# Substitutions in a nanobody against GlpE

The nanobody in this tutorial covers a patch on the bacterial thiosulfate sulfurtransferase GlpE formed by two helical stretches and nearby loops. The patch mixes hydrophobic side chains with polar groups.

Target sequence: MDQYSCISTAQALELLKKDATVADIRDQQSFVAGHMPHAVNVNNDNLHQFMQDADMDKPLLVCCYHGISSQSAAQFLVQQGFDEVYSVNGGFEAWRVDFPDQCEK

Starting nanobody: QLQLVESGGGLVQAGGSLRLSCTASGSIGPAGWFRQGPGKEREFVASISYRGTRTYYADSVKGRFTISRDNAKNTLYLQMNSLKSEDTAVYYCAAKTLSIFPSTGIHWGKGTRVTVSS

A model of the two together, with the target as the first chain:
């Protein structure tokens, strides 16, 4: 299927237990202030390296501020050949509320 | 500005093979080949996703042409087998810049000529 899925923060937590990778597309300042476990800060400057390094056997979560722009990014990644891609509903703002003890710096 | 340079064109006998290359000056996202034959409009030949897992071909070339890419070299390839006189055209490389955000720009090479003689 050439489709991504939107998932809740709880579903994202379960995928992290399966060693999912998180592509965090927020700005660097926001990322440094706090991000999901296993997150890589992805932007156009490092996108090529991220895509070359990505483990195709792992689920890929896409995280933005509020879960909106991560949907477009997830669709792009699926179209480029990623098979298991998710957009995190509510983004990092929902994550830090739902799982404050699961934030990294 | 992203630059695309094709190579590998030339004169070949019908039934023969050629391999076209397109080298980009930077990272490329979705990419493909188009061609323009004498007196014809530019037409789609093949396209490939960034990871190479999604390929598409015009019906006229299916089974004879294979698109591929080497992202470490920023290079796109078109292997053309069982060439026919109707494959005679200028072949163009086309690509979008690699971007995680929505992008509209298509970049084109200047083309490489393929002539298939009988």
């Amino acid at each position: 299927m050439d489709q991504y899925s939107c998932i809740s923060t709880a579903q994202a937590l379960e995928l992290l237990k399966k060693d999912a990778t998180v592509a965090d597309i927020r700005d660097q300042q926001s990322f440094v202030a706090g991000h999901m476990p296993h997150a890589v800060n992805v932007n156009n400057d490092n996108l090529h390296q991220f895509m070359q390094d990505a483990d195709m056997d792992k689920p890929l979560l896409v995280c933005c501020y509020h879960g909106i722009s991560s949907q477009s990014a997830a669709q792009f990644l699926v179209q480029q050949g990623f098979d298991e891609v998710y957009s995190v509903n509510g983004g990092f703002e929902a994550w830090r509320v739902d799982f404050p003890d699961q934030c990294e710096k | 500005q992203l630059q695309l340079v094709e190579s590998g064109g030339g004169l070949v006998q019908a039934g023969g093979s050629l391999r076209l290359s397109c080298t980009a000056s930077g990272s490329i996202g979705p990419a493909g080949w188009f061609r323009q034959g004498p007196g014809k409009e530019r037409e789609f030949v093949a396209s490939i996703s960034y990871r190479g897992t999604r390929t598409y071909y015009a019906d006229s070339v299916k089974g004879r042409f294979t698109i591929s890419r080497d992202n470490a070299k920023n290079t796109l390839y078109l292997q053309m087998n069982s060439l026919k006189s109707e494959d005679t055209a200028v072949y163009y490389c086309a690509a979008k810049t690699l971007s995680i955000f929505p992008s509209t720009g298509i970049h084109w090479g200047k083309g490489t000529r393929v002539t298939v003689s009988s």

Residues are numbered sequentially along each chain, without an antibody numbering scheme. All structures here are computed, and every effect on binding is a judgment drawn from a structure prediction model's assessment of the interface, with nothing measured.

At the start, the binder's CDR2 loop lies against target M51, M56 and V78 to F82, and also reaches D2. Its CDR3 loop covers target N44, L47, H48, A73, F76 and L77. Each mutant is made from the best design so far and compared with it.

## L98->I

Q: What happens when L98 in the binder's CDR3 becomes isoleucine?

A: The substitution is predicted to weaken binding. L98 rests against target L47 and H48, whereas the mutant cannot be placed reliably on the target. Isoleucine is just as large but branches closer to the backbone, so shape probably matters here as well as hydrophobicity. L98 stays.

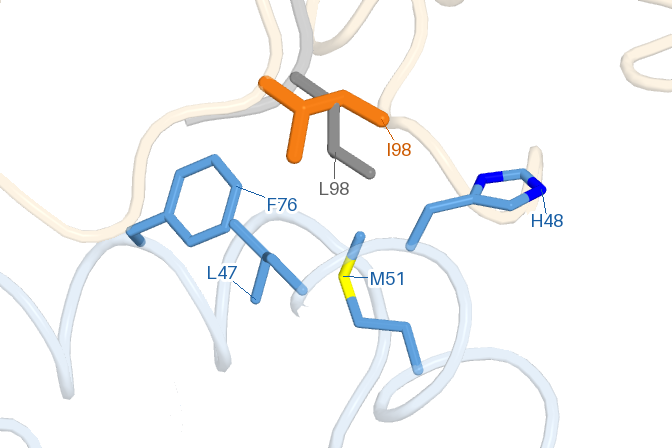
L98->I, with the old side chain in gray, the new one in orange and target L47, H48, M51 and F76 in blue. Here and below, any dashes link polar atoms that lie close in one sampled model; the discussion ignores those that don't recur across predictions.

## K96->Q

Q: How does the binder fare with glutamine replacing K96, early in CDR3?

A: Predicted affinity is lower. K96 has no consistent contact with the target, yet with neutral glutamine the binding arrangement becomes uncertain. The contacts do not explain this, although an effect on loop shape is possible. Lysine is retained.

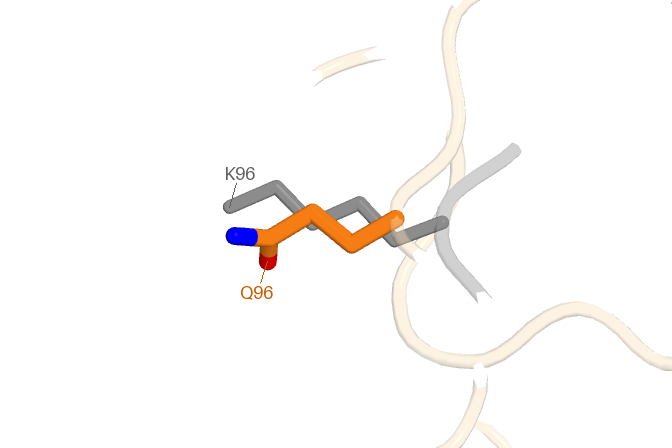
K96->Q, with no target residue close enough to be drawn.

## I28->N

Q: What follows from changing I28 in the binder's CDR1 to asparagine?

A: This is expected to reduce affinity. I28 does not steadily touch GlpE, so no lost contact accounts for the mutant's uncertain placement. Perhaps its hydrophobic side chain supports CDR1 in a way a polar amide cannot. I28 is kept.

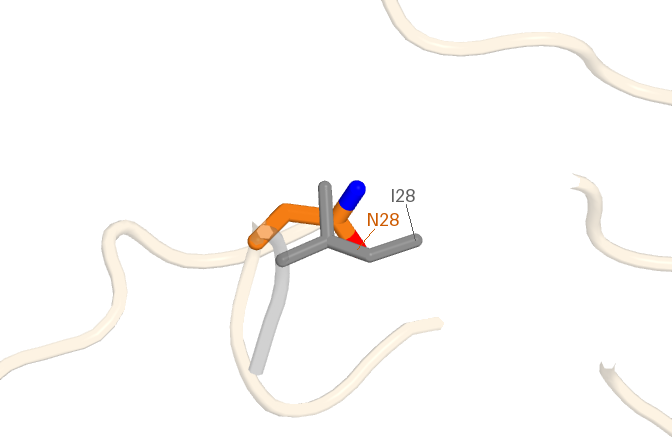
I28->N, with no target residue near enough to show.

## R54->K

Q: What does exchanging R54 for lysine do in the binder's CDR2?

A: It is predicted to be tolerated, with about the same affinity. Arginine forms a salt bridge with target D2, leans on Q79 and hydrogen bonds to the V78 backbone. Lysine preserves the salt bridge and the Q79 contact but loses the hydrogen bond, which suggests that this bond adds little. With no clear gain, R54 stays.

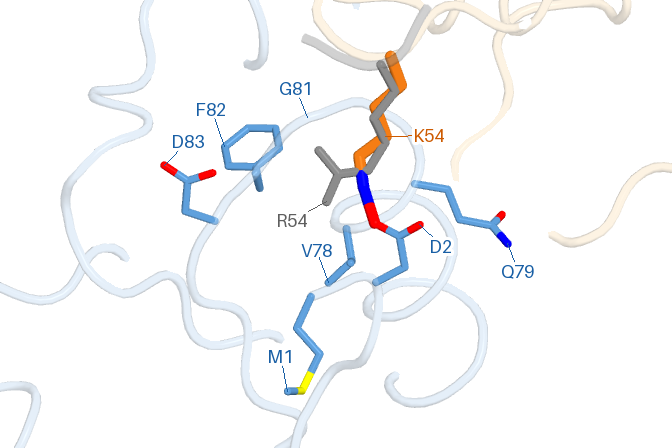
R54->K beside target residues including D2, V78 and Q79.

## S49->N

Q: What if S49 in the binder's CDR2 becomes asparagine?

A: The mutant is predicted to bind much more tightly. Serine sits against target Q80. Asparagine keeps that contact and adds a hydrogen bond to the backbone of target Q79, near the end of a helix, where carbonyl groups often lack a partner. Its amide plausibly spans a gap that the shorter serine cannot. This becomes the best design so far.

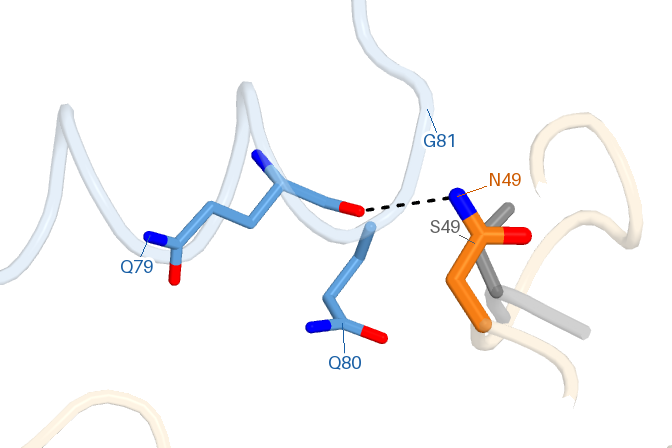
S49->N beside target Q79, Q80 and G81.

## N49->E

Q: How does glutamate compare with the binder's new N49?

A: It is predicted to be severely damaging. The well-defined arrangement around target Q79 and Q80 gives way to an uncertain one. A charged carboxylate cannot donate a hydrogen bond to a backbone carbonyl, and the extra length may also fit poorly. N49 remains.

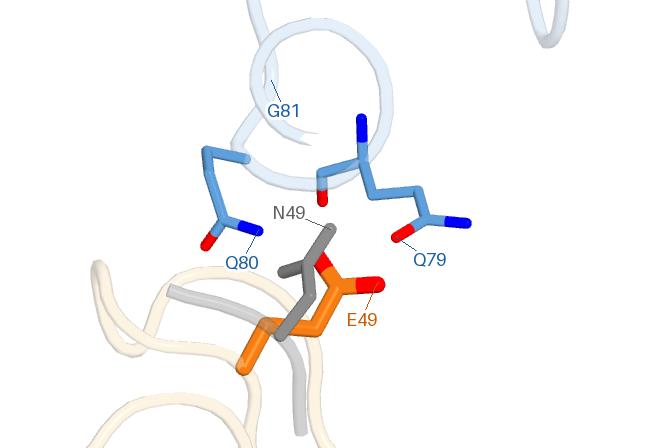
N49->E with target Q79, Q80 and G81.

## G29->L

Q: What is the effect of leucine in place of G29 in the binder's CDR1?

A: Predicted affinity is essentially unchanged. Both residues only graze target Q80, but contacts shift elsewhere. Binder Y50 gains contact with target H48 and M56, and binder R51 forms a salt bridge with target D57. Meanwhile, binder P30 and R51 stop packing against target Q80, and N49 loses its hydrogen bond to target Q79. These gains and losses may offset each other. G29 is kept.

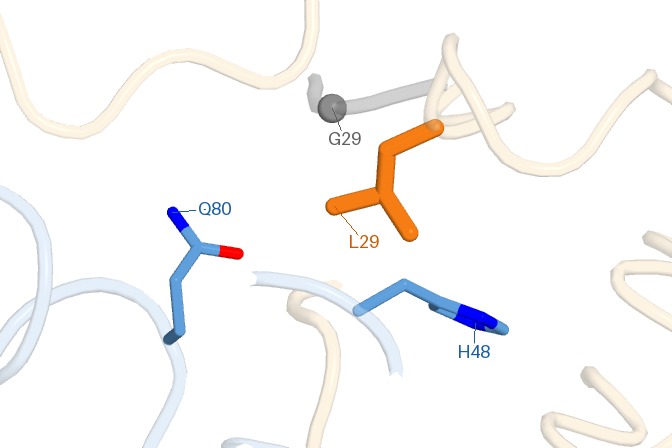
G29->L near target H48 and Q80.

## N49->T

Q: What does threonine do in place of binder N49?

A: It is expected to reduce affinity sharply. The model no longer settles on a dependable complex. Threonine can donate a hydrogen bond, but its hydroxyl extends no farther than serine's, so it probably falls short of the target Q79 backbone. Its branch may also crowd the site. Asparagine stays.

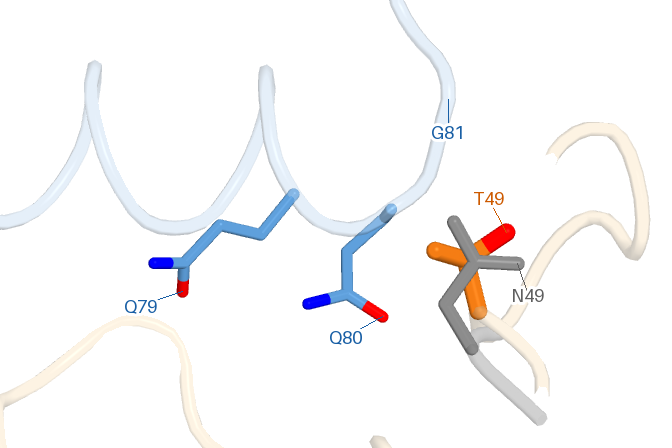
N49->T next to target Q79, Q80 and G81.

## N49->Q

Q: What happens when binder N49 is lengthened to glutamine?

A: Predicted affinity is far lower, and the binder's position becomes uncertain. Glutamine carries the same amide one carbon farther out, which may misalign it with the target Q79 backbone. The substitution is set aside.

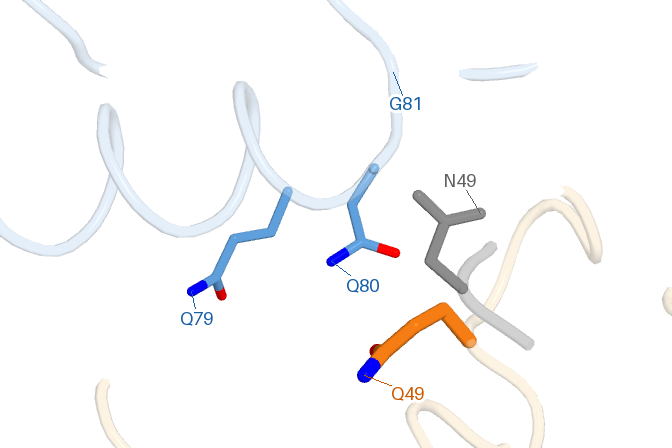
N49->Q near target Q79, Q80 and G81.

## Y50->Q

Q: How does the design respond to glutamine at Y50 in the binder's CDR2?

A: The substitution is predicted to weaken binding greatly. Tyrosine lies against target M51 and Q80, while its backbone hydrogen bonds to Q80. With glutamine, no trustworthy arrangement emerges. A flexible polar chain is probably a poor replacement for a broad ring against methionine. Y50 is retained.

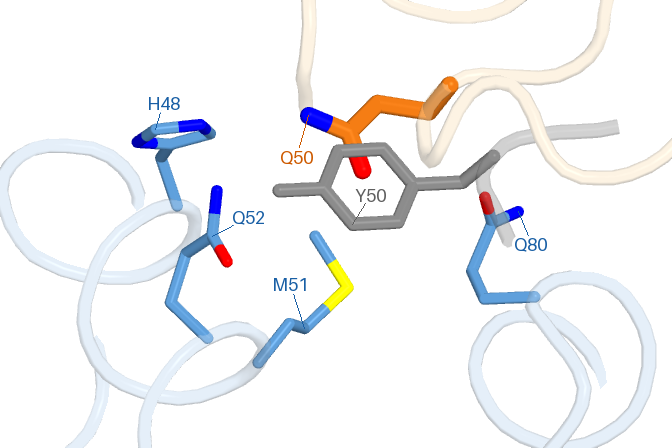
Y50->Q with target H48, M51, Q52 and Q80.

## R51->M

Q: What comes of replacing R51 in the binder's CDR2 with methionine?

A: The mutant is predicted to bind more weakly. Arginine contacts target M56, Q80 and G81, makes a backbone-to-backbone hydrogen bond with Q80 and also bonds to the G81 backbone. The new methionine touches target M51, M56 and Q80 but makes neither bond.

Elsewhere, binder Y50 picks up target H48 and binder I100 picks up target N43, while binder P30 leaves target Q80. The added packing apparently does not repay the lost polar anchoring, and R51 stays.

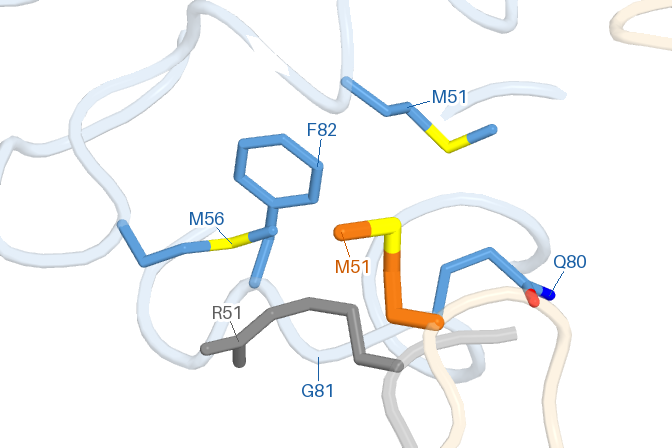
R51->M among target M51, M56, Q80, G81 and F82.

## S99->T

Q: What if S99 in the binder's CDR3 becomes threonine?

A: This is predicted to be damaging. Both residues hydrogen bond to target N44, so the contacts leave the difference unexplained. The added methyl group might disturb the loop's preferred shape. Serine is kept.

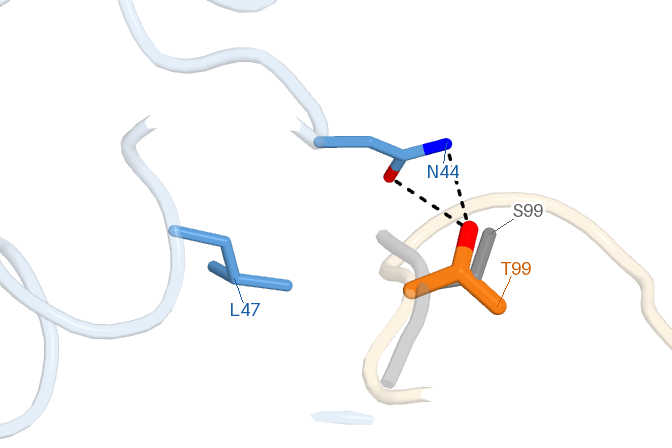
S99->T beside target N44 and L47.

## Y50->K

Q: How does lysine fare in place of binder Y50?

A: It is expected to reduce affinity by a large margin. Where tyrosine nestles against target M51 and Q80, the lysine mutant has no clear placement. Its hydrocarbon stem is narrow and ends in a charge, which probably suits this partly hydrophobic site poorly. Lysine is not carried forward.

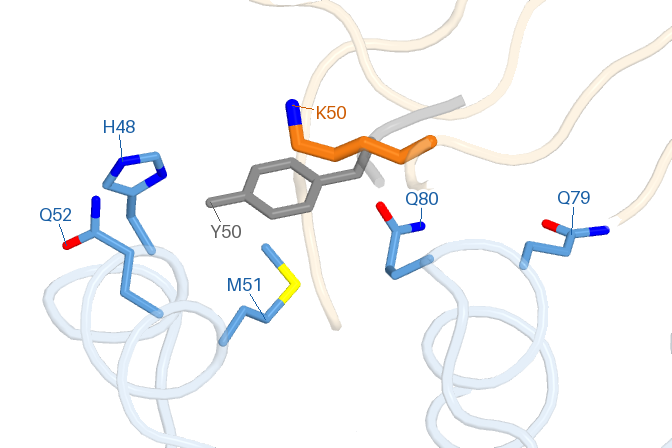
Y50->K near target H48, M51, Q52, Q79 and Q80.

## N49->H

Q: What is the result of putting histidine at binder position 49?

A: The mutant is predicted to bind far more weakly, and its docking is unresolved. Histidine can donate a hydrogen bond, but its bulky ring may be unable to aim one at the target Q79 backbone as asparagine does. N49 stays.

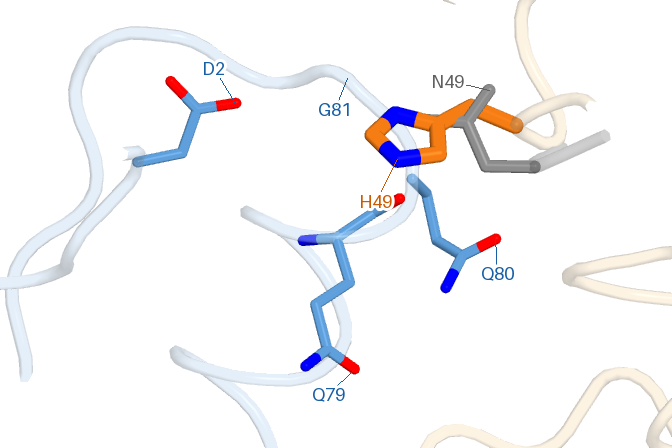
N49->H with target D2, Q79, Q80 and G81.

## N49->L

Q: What happens when binder N49 becomes leucine?

A: Predicted affinity is much lower, and the model cannot locate the binder with any certainty. Leucine roughly shares asparagine's shape but has no polar group to offer target Q79. This supports the inference that the site needs hydrogen bonding as well as a steric fit. Asparagine is retained.

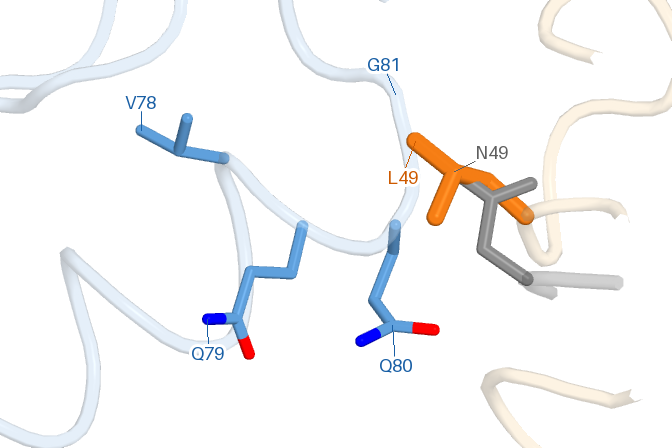
N49->L beside target V78, Q79, Q80 and G81.

## Y50->V

Q: How does valine compare with binder Y50?

A: It is predicted to weaken binding substantially. Valine still touches target M51 and Q80, keeps the backbone hydrogen bond and adds target F76. Binder R51 gains contact with target M51, binder T53 bonds to the target Q80 backbone, and binder N71 meets target H48.

However, R51 loses its hydrogen bonds to the backbone of target Q80 and G81, and binder P30 parts from Q80. The smaller side chain may let CDR2 settle differently, at the cost of those anchors. The substitution is dropped.

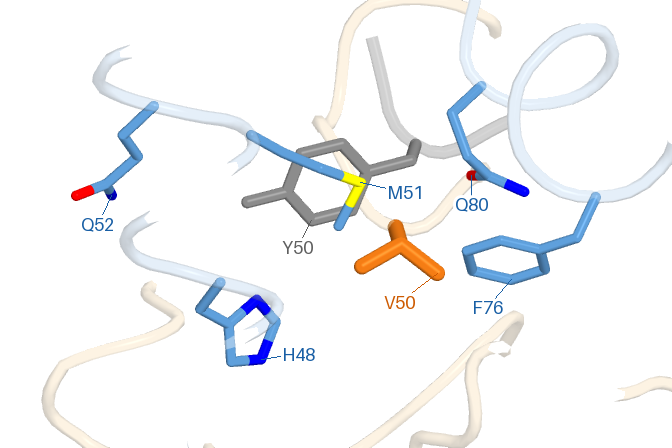
Y50->V among target H48, M51, Q52, F76 and Q80.

## Y50->F

Q: How does phenylalanine compare with binder Y50?

A: It is predicted to strengthen binding. Phenylalanine preserves the contacts with target M51 and Q80, including the backbone hydrogen bond, and also rests against target H48. Binder N71, in the framework, gains a backbone hydrogen bond with H48 as well. Removing the hydroxyl may let the ring seat more snugly while keeping the flat surface that glutamine, lysine and valine lack. This is now the best design so far.

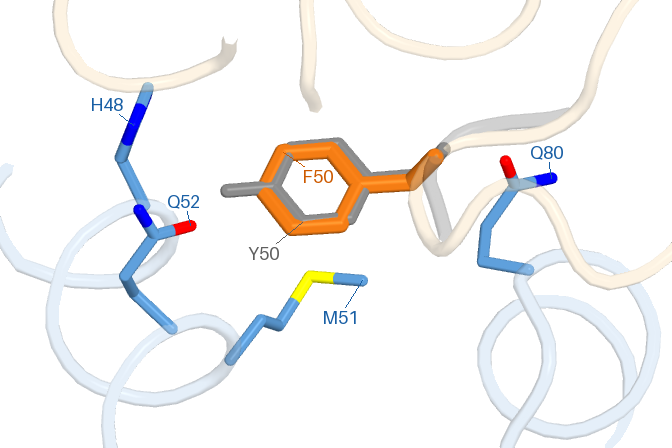
Y50->F with target H48, M51, Q52 and Q80.

## N49->Q alongside F50

Q: With F50 in place, what does glutamine do at binder position 49?

A: It is predicted to be strongly damaging. This time the complex is defined well enough to inspect. Glutamine touches target Q79 and Q80 but lacks asparagine's hydrogen bond to the Q79 backbone, and binder T53 loses contact with target G81. That fits the idea that the longer side chain puts the amide out of position. N49 is kept.

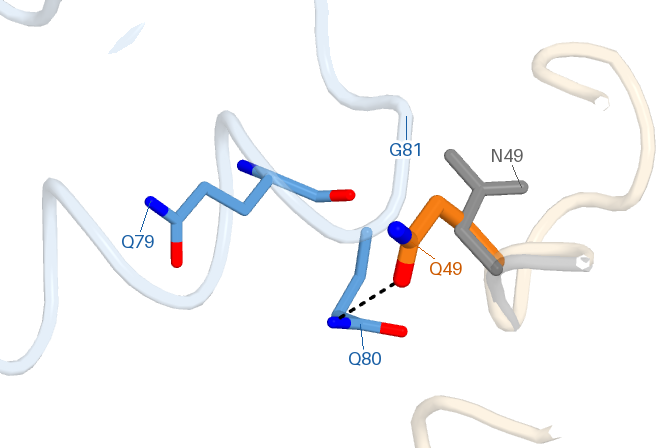
N49->Q next to target Q79, Q80 and G81.

## The design with S49->N and Y50->F

The best design overall carries S49->N and Y50->F. It is predicted to bind far more tightly than the starting nanobody, and its interface is modelled with confidence.

Final sequence: QLQLVESGGGLVQAGGSLRLSCTASGSIGPAGWFRQGPGKEREFVASINFRGTRTYYADSVKGRFTISRDNAKNTLYLQMNSLKSEDTAVYYCAAKTLSIFPSTGIHWGKGTRVTVSS

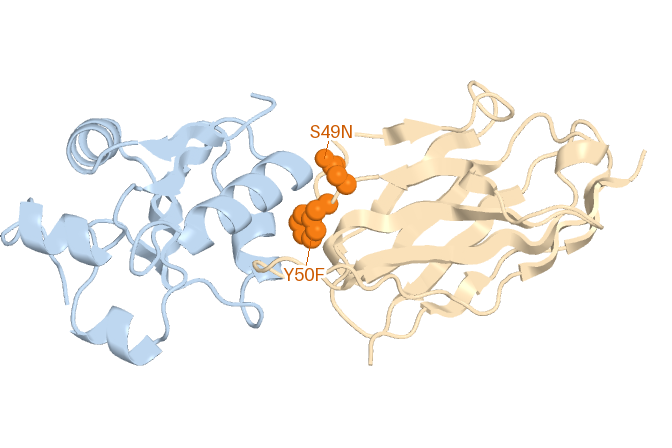
The whole final complex, with the target in pale blue, the binder in pale orange and the side chains from S49->N and Y50->F as orange spheres.

## What GlpE wants from a binder

The predictions favor a CDR2 that hydrogen bonds to the target backbone from Q79 to G81. At binder position 49 they favor asparagine, with every shorter, longer, bulkier or nonpolar alternative tried falling far behind. Position 50 does best with an aromatic ring against target H48, M51 and Q80, preferably phenylalanine. At position 51, arginine combines packing with backbone hydrogen bonds and is favored over methionine. At position 54, either arginine or lysine supplies a positive charge for target D2.

In CDR3, the predictions favor leucine over isoleucine at position 98, against target L47, H48 and M51, and serine over threonine at position 99, beside target N44. Binder I100 covers target L47, A73, F76 and L77, which suggests a need for a hydrophobic side chain, although no mutant tests this.

The changes to avoid, by these predictions, are replacing N49, removing the ring at position 50 and adding a branch near the backbone at 98 or 99. Binder I28 and K96 also deserve caution: neither steadily touches GlpE, yet the substitution tried at each lowers predicted affinity.